# A nanobody against Mycobacterium tuberculosis MT2917

The target is MT2917, a UPF0039 protein from Mycobacterium tuberculosis. The site combines exposed strands and acidic loops with parts of neighbouring helices.

Target sequence: MTEALRRVWAKDLDARALYELLKLRVEVFVVEQACPYPELDGRDLLAETRHFWLETPDGEVTCTLRLMEEHAGGEKVFRIGRLCTKRDARGQGHSNRLLCAALAEVGDYPCRIDAQAYLTAMYAQHGFVRDGDEFLDDGIPHVPMLRPGSGQVERP

Starting nanobody sequence: QLQLVESGGGLVQAGGSLRLSCTASGSYIGMGWFRQGPGKEREFVAYINLISGIIYYADSVKGRFTISRDNAKNTLYLQMNSLKSEDTAVYYCAALSRSRGSALVWGKGTRVTVSS

Here is the predicted structure of the unmutated complex.
């Protein structure tokens, strides 16, 4: 049985689900990467934040991704971040599955990511292009990348 | 002031090897190598976090390039083996200070040309 894909608005997350997502992120980004930083940045519970994850039938979270909305010059731009896969669940296409699901929700809107520099080729396969110079974040070089929007978006 | 000086570039035949050096003045949390080939954007090559010791490589160089450091000489190395024509680039040493969100500190670069 393949992992189930979940997509939930931040406001609809229960405390146990939120805890399990953050536990995985801390395990990967802080403990495994050995980079002490405040991984909880205050954006996980914003009204427009969505959380995507894969879970086993036992409810174990194996991969997670955070999708946020930002506004640049009055235009909506999505932001993907916190994409990570549990160490023993890697190499099974989990990150690609979540990234594709998030980008389907992004639709025609532009989308940004601050990619760890060693992963820029992977994001390029999904239509992201370099959008600035390298910078330090969380102890590792990052590259800002943009996936351009594909058309005009009419307001509702 | 924080400064990085690269050396070791040159002309080498395909299949050959070359070792780049980067001598740093100052203190950094991480150091690495980037490169910019003709008509291309600057791309990541390799990085070492000096606190944790964790090393990262671009997929295009894994198994051929090795990053290392001599702490006594405050020098970063890039051993490049099995060189290909697509490795032709200006190679830049880069360092990360402690300031989150800050730009990387760059050296002036050293040119590597791989002849076929």
């Amino acid at each position: 049985m393949t992992e189930a894909l979940r997509r939930v608005w931040a406001k609809d997350l229960d405390a146990r689900a939120l805890y399990e997502l953050l536990k995985l992120r801390v395990e990967v980004f802080v403990v495994e990467q050995a980079c002490p930083y405040p991984e909880l940045d205050g954006r996980d519970l914003l009204a427009e934040t969505r959380h995507f994850w894969l879970e086993t039938p036992d409810g174990e979270v194996t991969c997670t991704l955070r999708l946020m909305e930002e506004h640049a010059g009055g235009e909506k731009v999505f932001r993907i971040g916190r994409l990570c896969t549990k160490r023993d669940a890697r190499g099974q296409g989990h990150s690609n599955r979540l990234l594709c699901a998030a980008l389907a929700e992004v639709g025609d809107y532009p989308c940004r990511i601050d990619a760890q520099a060693y992963l820029t080729a992977m994001y390029a396969q999904h239509g992201f292009v370099r959008d600035g110079d390298e910078f330090l974040d969380d102890g590792i070089p990052h590259v800002p990348m943009l996936r351009p929007g594909s058309g005009q978006v009419e307001r509702p | 002031q924080l400064q990085l000086v690269e050396s070791g570039g040159g002309l080498v035949q395909a299949g050959g090897s070359l070792r780049l050096s980067c001598t740093a003045s100052g203190s950094y949390i991480g150091m690495g190598w980037f490169r910019q080939g003709p008509g291309k954007e600057r791309e990541f090559v390799a990085y070492i976090n000096l606190i944790s010791g964790i090393i990262y490589y671009a997929d295009s160089v894994k198994g051929r390039f090795t990053i290392s450091r001599d702490n006594a000489k405050n020098t970063l190395y890039l051993q490049m083996n099995s060189l290909k024509s697509e490795d032709t680039a200006v190679y830049y040493c880069a360092a990360l200070s402690r300031s989150r969100g800050s730009a990387l500190v760059w050296g002036k670069g050293t040119r590597v040309t791989v002849s076929s």

All structures here are predicted, and every change in binding is a computational model's judgement of them, not a measurement. Numbering runs sequentially along each chain, without an antibody scheme. Each mutant is built on the template, the best design so far.

At the start, binder Gly101 and Ser102 make backbone hydrogen bonds with target Leu136. Binder Phe44, Tyr47 and Tyr56 cover target Ala117, Tyr118, Ile140 and Pro141, while binder Arg42 and Arg100 pair with acidic side chains.

## 1. Position 51

Arginine in place of Ile51 leaves predicted affinity about the same. Neither side chain holds a lasting contact, and binder Asn49 loses its hydrogen bond to the backbone of target Gly139 at no evident cost. The starting design remains the template.

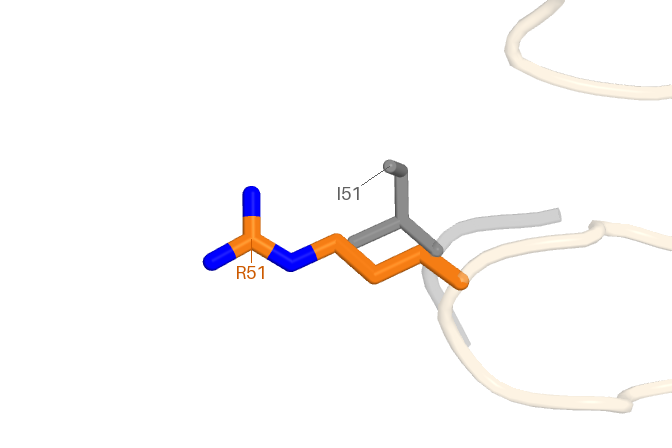
Arginine (orange) in place of Ile51 (gray), with no target residue, otherwise shown in blue, near enough to draw. Only one of the repeated predictions is pictured each time, with dashes for its possible hydrogen bonds; the description keeps to bonds found in a majority of the models.

## 2. Positions 97 and 103

With valine in place of Ser97 and tryptophan in place of Ala103, predicted affinity falls sharply. The original residues only graze target Leu136 and Glu134, respectively. The mutant cannot be placed reliably on the target, so crowding by the larger side chains is only a guess. Neither is kept.

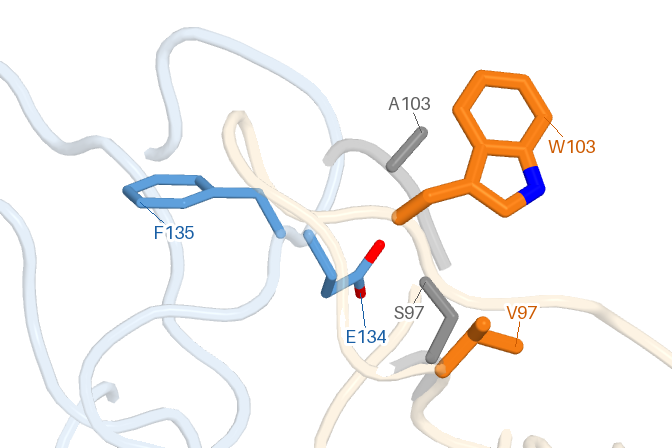
Valine in place of Ser97 and tryptophan in place of Ala103, with target Glu134 and Phe135.

## 3. Positions 96 and 103

Glycine in place of Leu96 and glutamate in place of Ala103 make predicted affinity rise greatly. Binder Leu96 lay against target Leu136, Ile140 and Pro141, whereas glycine merely brushes Leu136, and the new glutamate finds no steady partner. Binder Arg42 and Tyr47 also lose interactions, so the contacts do not explain the gain. Glycine may let the binder's long loop settle differently, but neither substitution is tested alone. This mutant becomes the template.

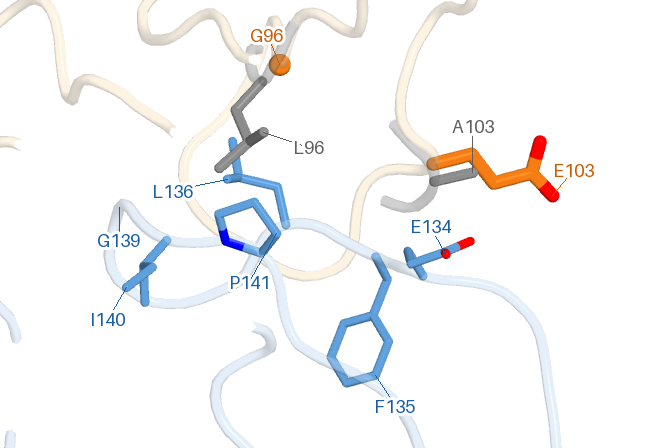
Glycine in place of Leu96 and glutamate in place of Ala103, with target Glu134, Leu136, Ile140 and Pro141.

## 4. Positions 98 and 104

The mutant with valine in place of Arg98 and asparagine in place of Leu104 is expected to be a much weaker binder. The arginine had no regular partner, but the leucine rested on target Pro141. Making that nonpolar contact polar is a plausible cause, although there is no trustworthy pose to check. The template stands.

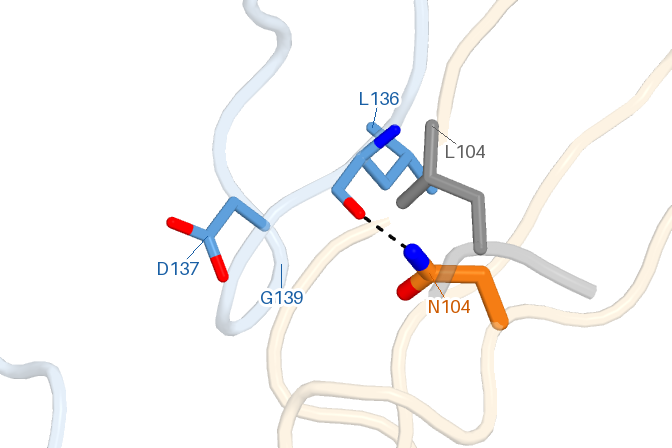
Asparagine in place of Leu104, with the old binder overlaid on the new pose, beside target Leu136, Asp137 and Gly139.

## 5. Positions 47 and 97

With glutamate in place of both Tyr47 and Ser97, predicted affinity decreases steeply. The tyrosine covered target Leu136 and Pro141, and the serine skimmed Leu136. No convincing complex emerges, perhaps because carboxylates suit neither this hydrophobic patch nor its acidic surroundings. Both are dropped.

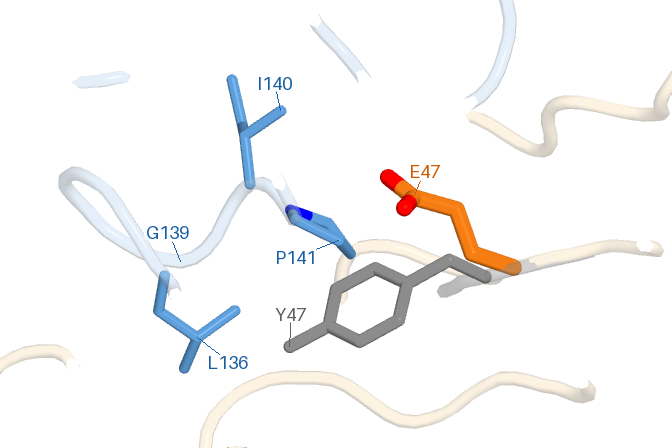
Glutamate in place of Tyr47, with target Leu136, Gly139, Ile140 and Pro141.

## 6. Positions 29 and 99

Methionine in place of Ile29 and asparagine in place of Ser99 hardly alter predicted affinity. Methionine gives up isoleucine's packing against target Leu136, which asparagine, like serine, only grazes. Gains elsewhere, including a salt bridge from binder Arg42 to target Asp133, may compensate. The template is unchanged.

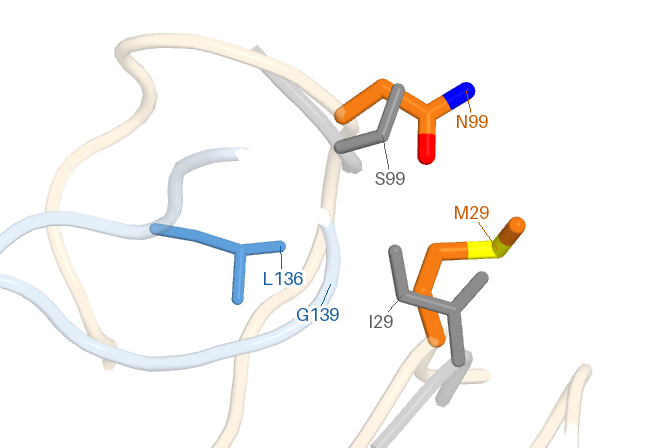
Methionine in place of Ile29 and asparagine in place of Ser99, with target Leu136 and Gly139.

## 7. Positions 28, 52, 101 and 102

This mutant has threonine in place of Tyr28, asparagine in place of Ser52, lysine in place of Gly101 and threonine in place of Ser102, and predicted affinity increases slightly. Binder Asn52 hydrogen-bonds to the backbone of target Gln33 and Ala34, which the shorter serine scarcely reached. Binder Lys101 and Thr102 preserve the backbone pairing with target Leu136, and the lysine adds packing and a backbone hydrogen bond with target Asp137. Binder position 28 stays out of contact. Credit cannot be divided, and all four enter the template.

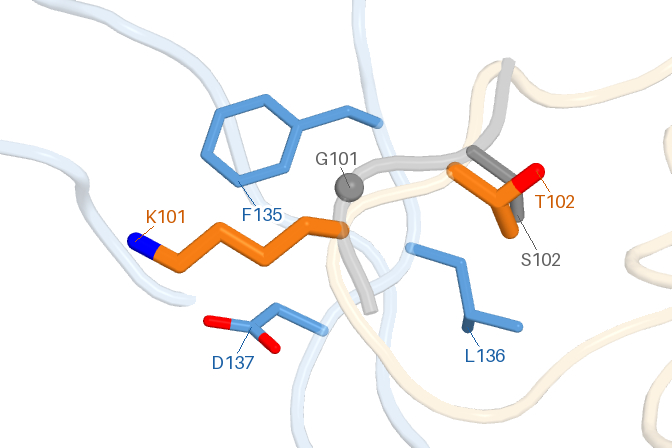
Lysine in place of Gly101 and threonine in place of Ser102, with target Phe135, Leu136 and Asp137.

## 8. Positions 47, 56, 101 and 102

With valine in place of Tyr47, glutamine in place of Tyr56, asparagine in place of Lys101 and lysine in place of Thr102, predicted affinity falls. Valine loses target Leu136, and glutamine loses target Ile140 while gaining a hydrogen bond to target Gln116. Backbone pairing with target Leu136 survives at binder position 102 but not 101. Thinner hydrophobic cover and lost hydrogen bonds may both contribute. None is retained.

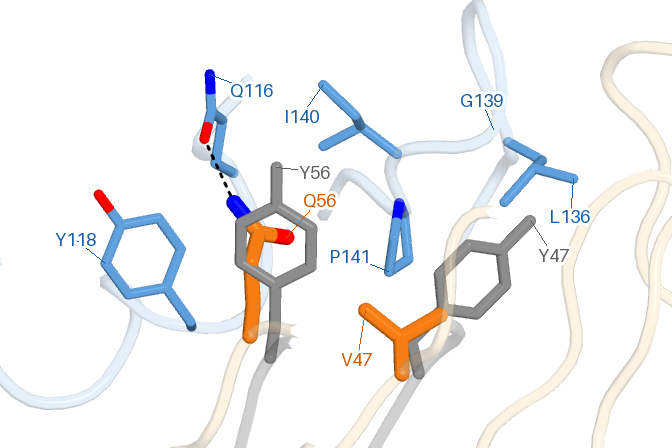
Valine in place of Tyr47 and glutamine in place of Tyr56, with target Gln116, Tyr118, Leu136, Ile140 and Pro141.

## 9. Position 51

On this template, arginine in place of Ile51 leaves predicted affinity essentially level. Unlike isoleucine, it reaches the target, hydrogen-bonding to the Ala34 backbone and leaning on Pro36. Meanwhile, binder Leu104 loses contact with target Phe135. The template stays.

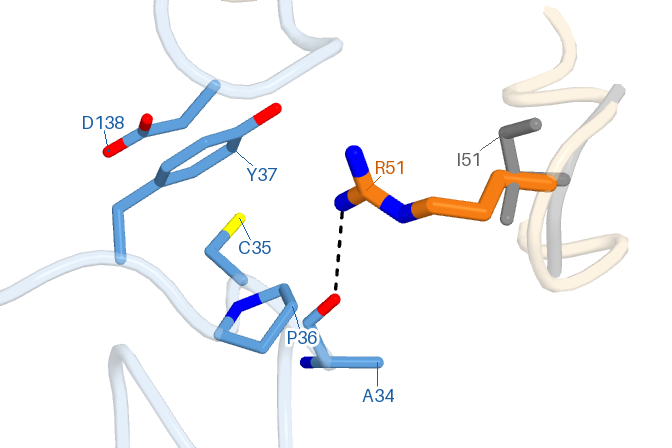
Arginine in place of Ile51, with target Ala34, Pro36, Tyr37 and Asp138.

## 10. Positions 47, 56, 99 and 101

Methionine in place of Tyr47, isoleucine in place of Tyr56, aspartate in place of Ser99 and tryptophan in place of Lys101 give what is expected to be a far weaker binder. Methionine keeps tyrosine's packing partners, but isoleucine misses target Ile140. Binder positions 99 and 101 lose their backbone pairing with target Asp138 and Leu136, respectively, and tryptophan lies against target Phe135 instead. The loop may be poorly seated, though no single substitution can be blamed. All are discarded.

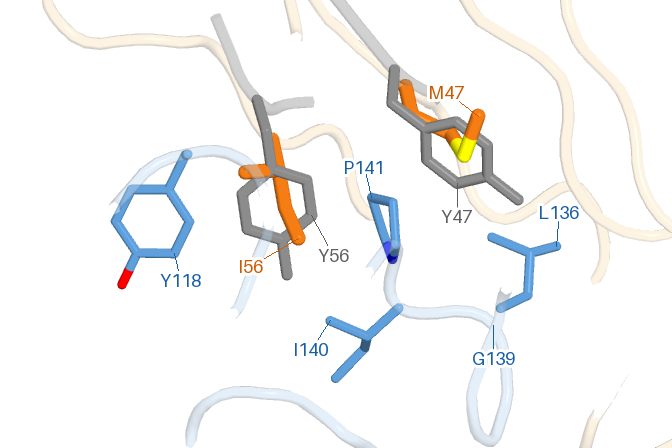
Methionine in place of Tyr47 and isoleucine in place of Tyr56, with target Tyr118, Leu136, Ile140 and Pro141.

## 11. Positions 51 and 100

With arginine in place of Ile51 and tyrosine in place of Arg100, predicted affinity barely moves. Binder position 100 trades salt bridges with target Asp137 and Asp138 for hydrogen bonds to Asp138 and the target's Pro36 backbone. Binder Arg51 now forms a salt bridge with target Asp138, possibly offsetting the loss. Neither is adopted.

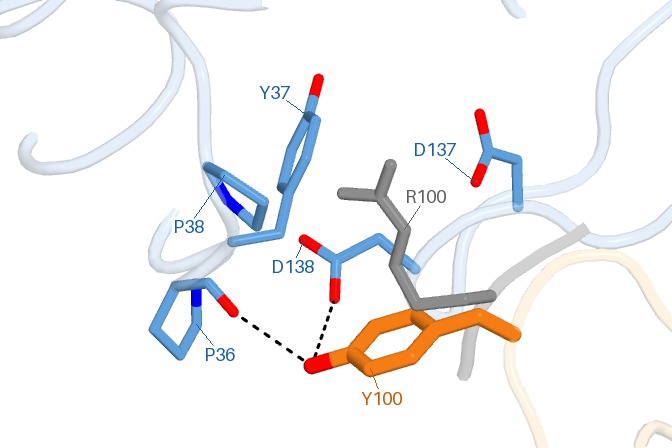
Tyrosine in place of Arg100, with target Pro36, Tyr37, Asp137 and Asp138.

## 12. Positions 49 and 101

Glutamine in place of Asn49 and tyrosine in place of Lys101 make little difference to predicted affinity. The longer amide still hydrogen-bonds to the backbone of target Gly139. Tyrosine loses the backbone pairing with target Leu136 but contacts target Phe135 and Asp137, apparently an even exchange. The template holds.

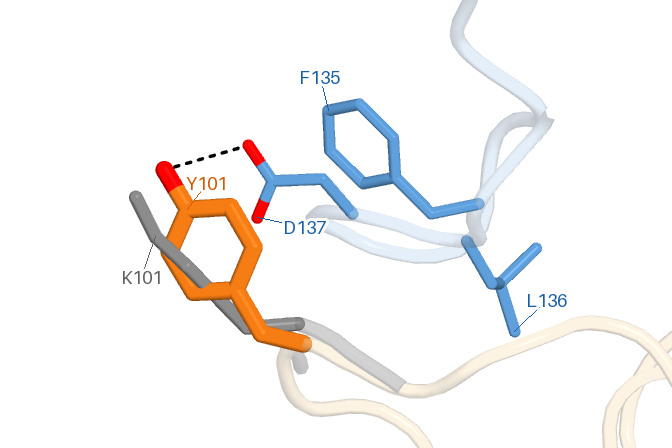
Tyrosine in place of Lys101, with target Phe135, Leu136 and Asp137.

## 13. Positions 51 and 99

With arginine in place of Ile51 and glutamate in place of Ser99, predicted affinity rises a little. Neither new residue engages the target consistently, and serine's backbone bond to target Asp138 disappears, so the contacts offer no explanation. Arginine alone was neutral, which points to glutamate or the combination. Both join the template.

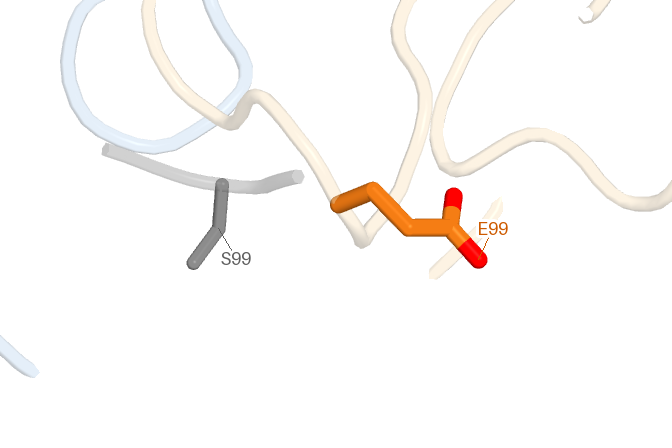
Glutamate in place of Ser99, with the old binder overlaid on the new pose and no target residue near enough to draw.

## 14. Position 98

Glutamate in place of Arg98 yields what is expected to be a slightly stronger binder. Neither residue has a persistent target contact, so the charge reversal may act indirectly, perhaps through loop shape. It is carried forward.

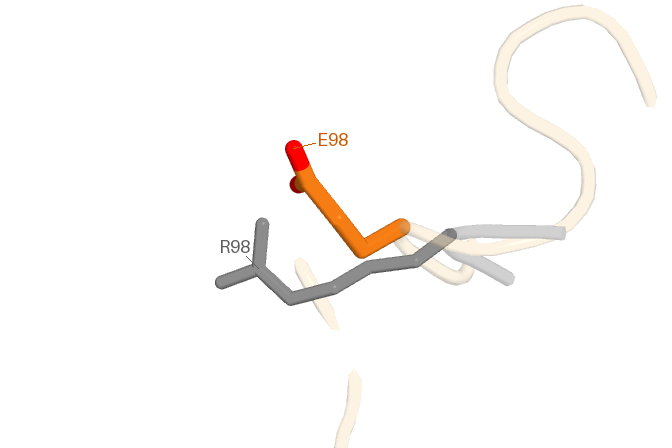
Glutamate in place of Arg98, with no target residue near enough to draw.

## What the target wants

Mutant 14 is the best overall, with predicted affinity far above the starting design's and a confidently modelled interface.

Final sequence: QLQLVESGGGLVQAGGSLRLSCTASGSTIGMGWFRQGPGKEREFVAYINLRNGIIYYADSVKGRFTISRDNAKNTLYLQMNSLKSEDTAVYYCAAGSEERKTELVWGKGTRVTVSS

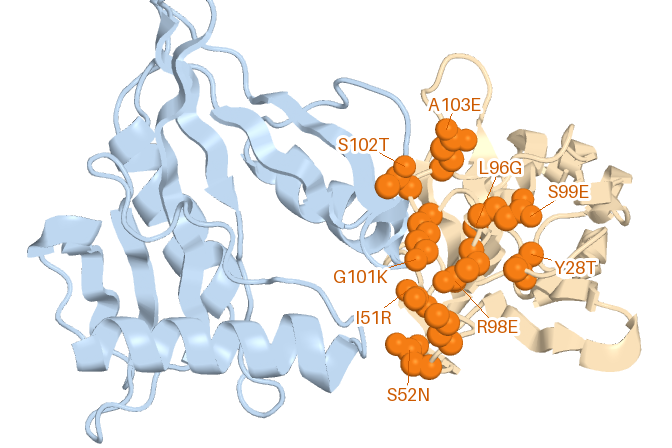
The final complex, with the target pale blue, the binder pale orange and side chains that differ from the start as orange spheres.

The predictions favor aromatic cover for the hydrophobic surface: binder Phe44 on target Ala117 and Tyr118, binder Tyr47 on target Leu136 and Pro141, and binder Tyr56 on target Tyr118 and Ile140. Binder Phe34, Leu104 and Trp106 pack around target Glu134, which forms a salt bridge with binder Arg42. Hydrogen bonds to the target backbone come from binder Asn52 and the main chain of binder Thr102. The earlier contacts of binder Arg100 and Lys101 do not persist in the final model.

In the binder's long loop, the predictions most favor Gly96 together with Glu103, with small gains accompanying glutamates at 98 and 99 that make no steady contact. They argue against replacing the binder's tyrosines at 47 and 56, making position 104 polar, or enlarging 97 and 103 together, though each warning rests on mutants with several substitutions.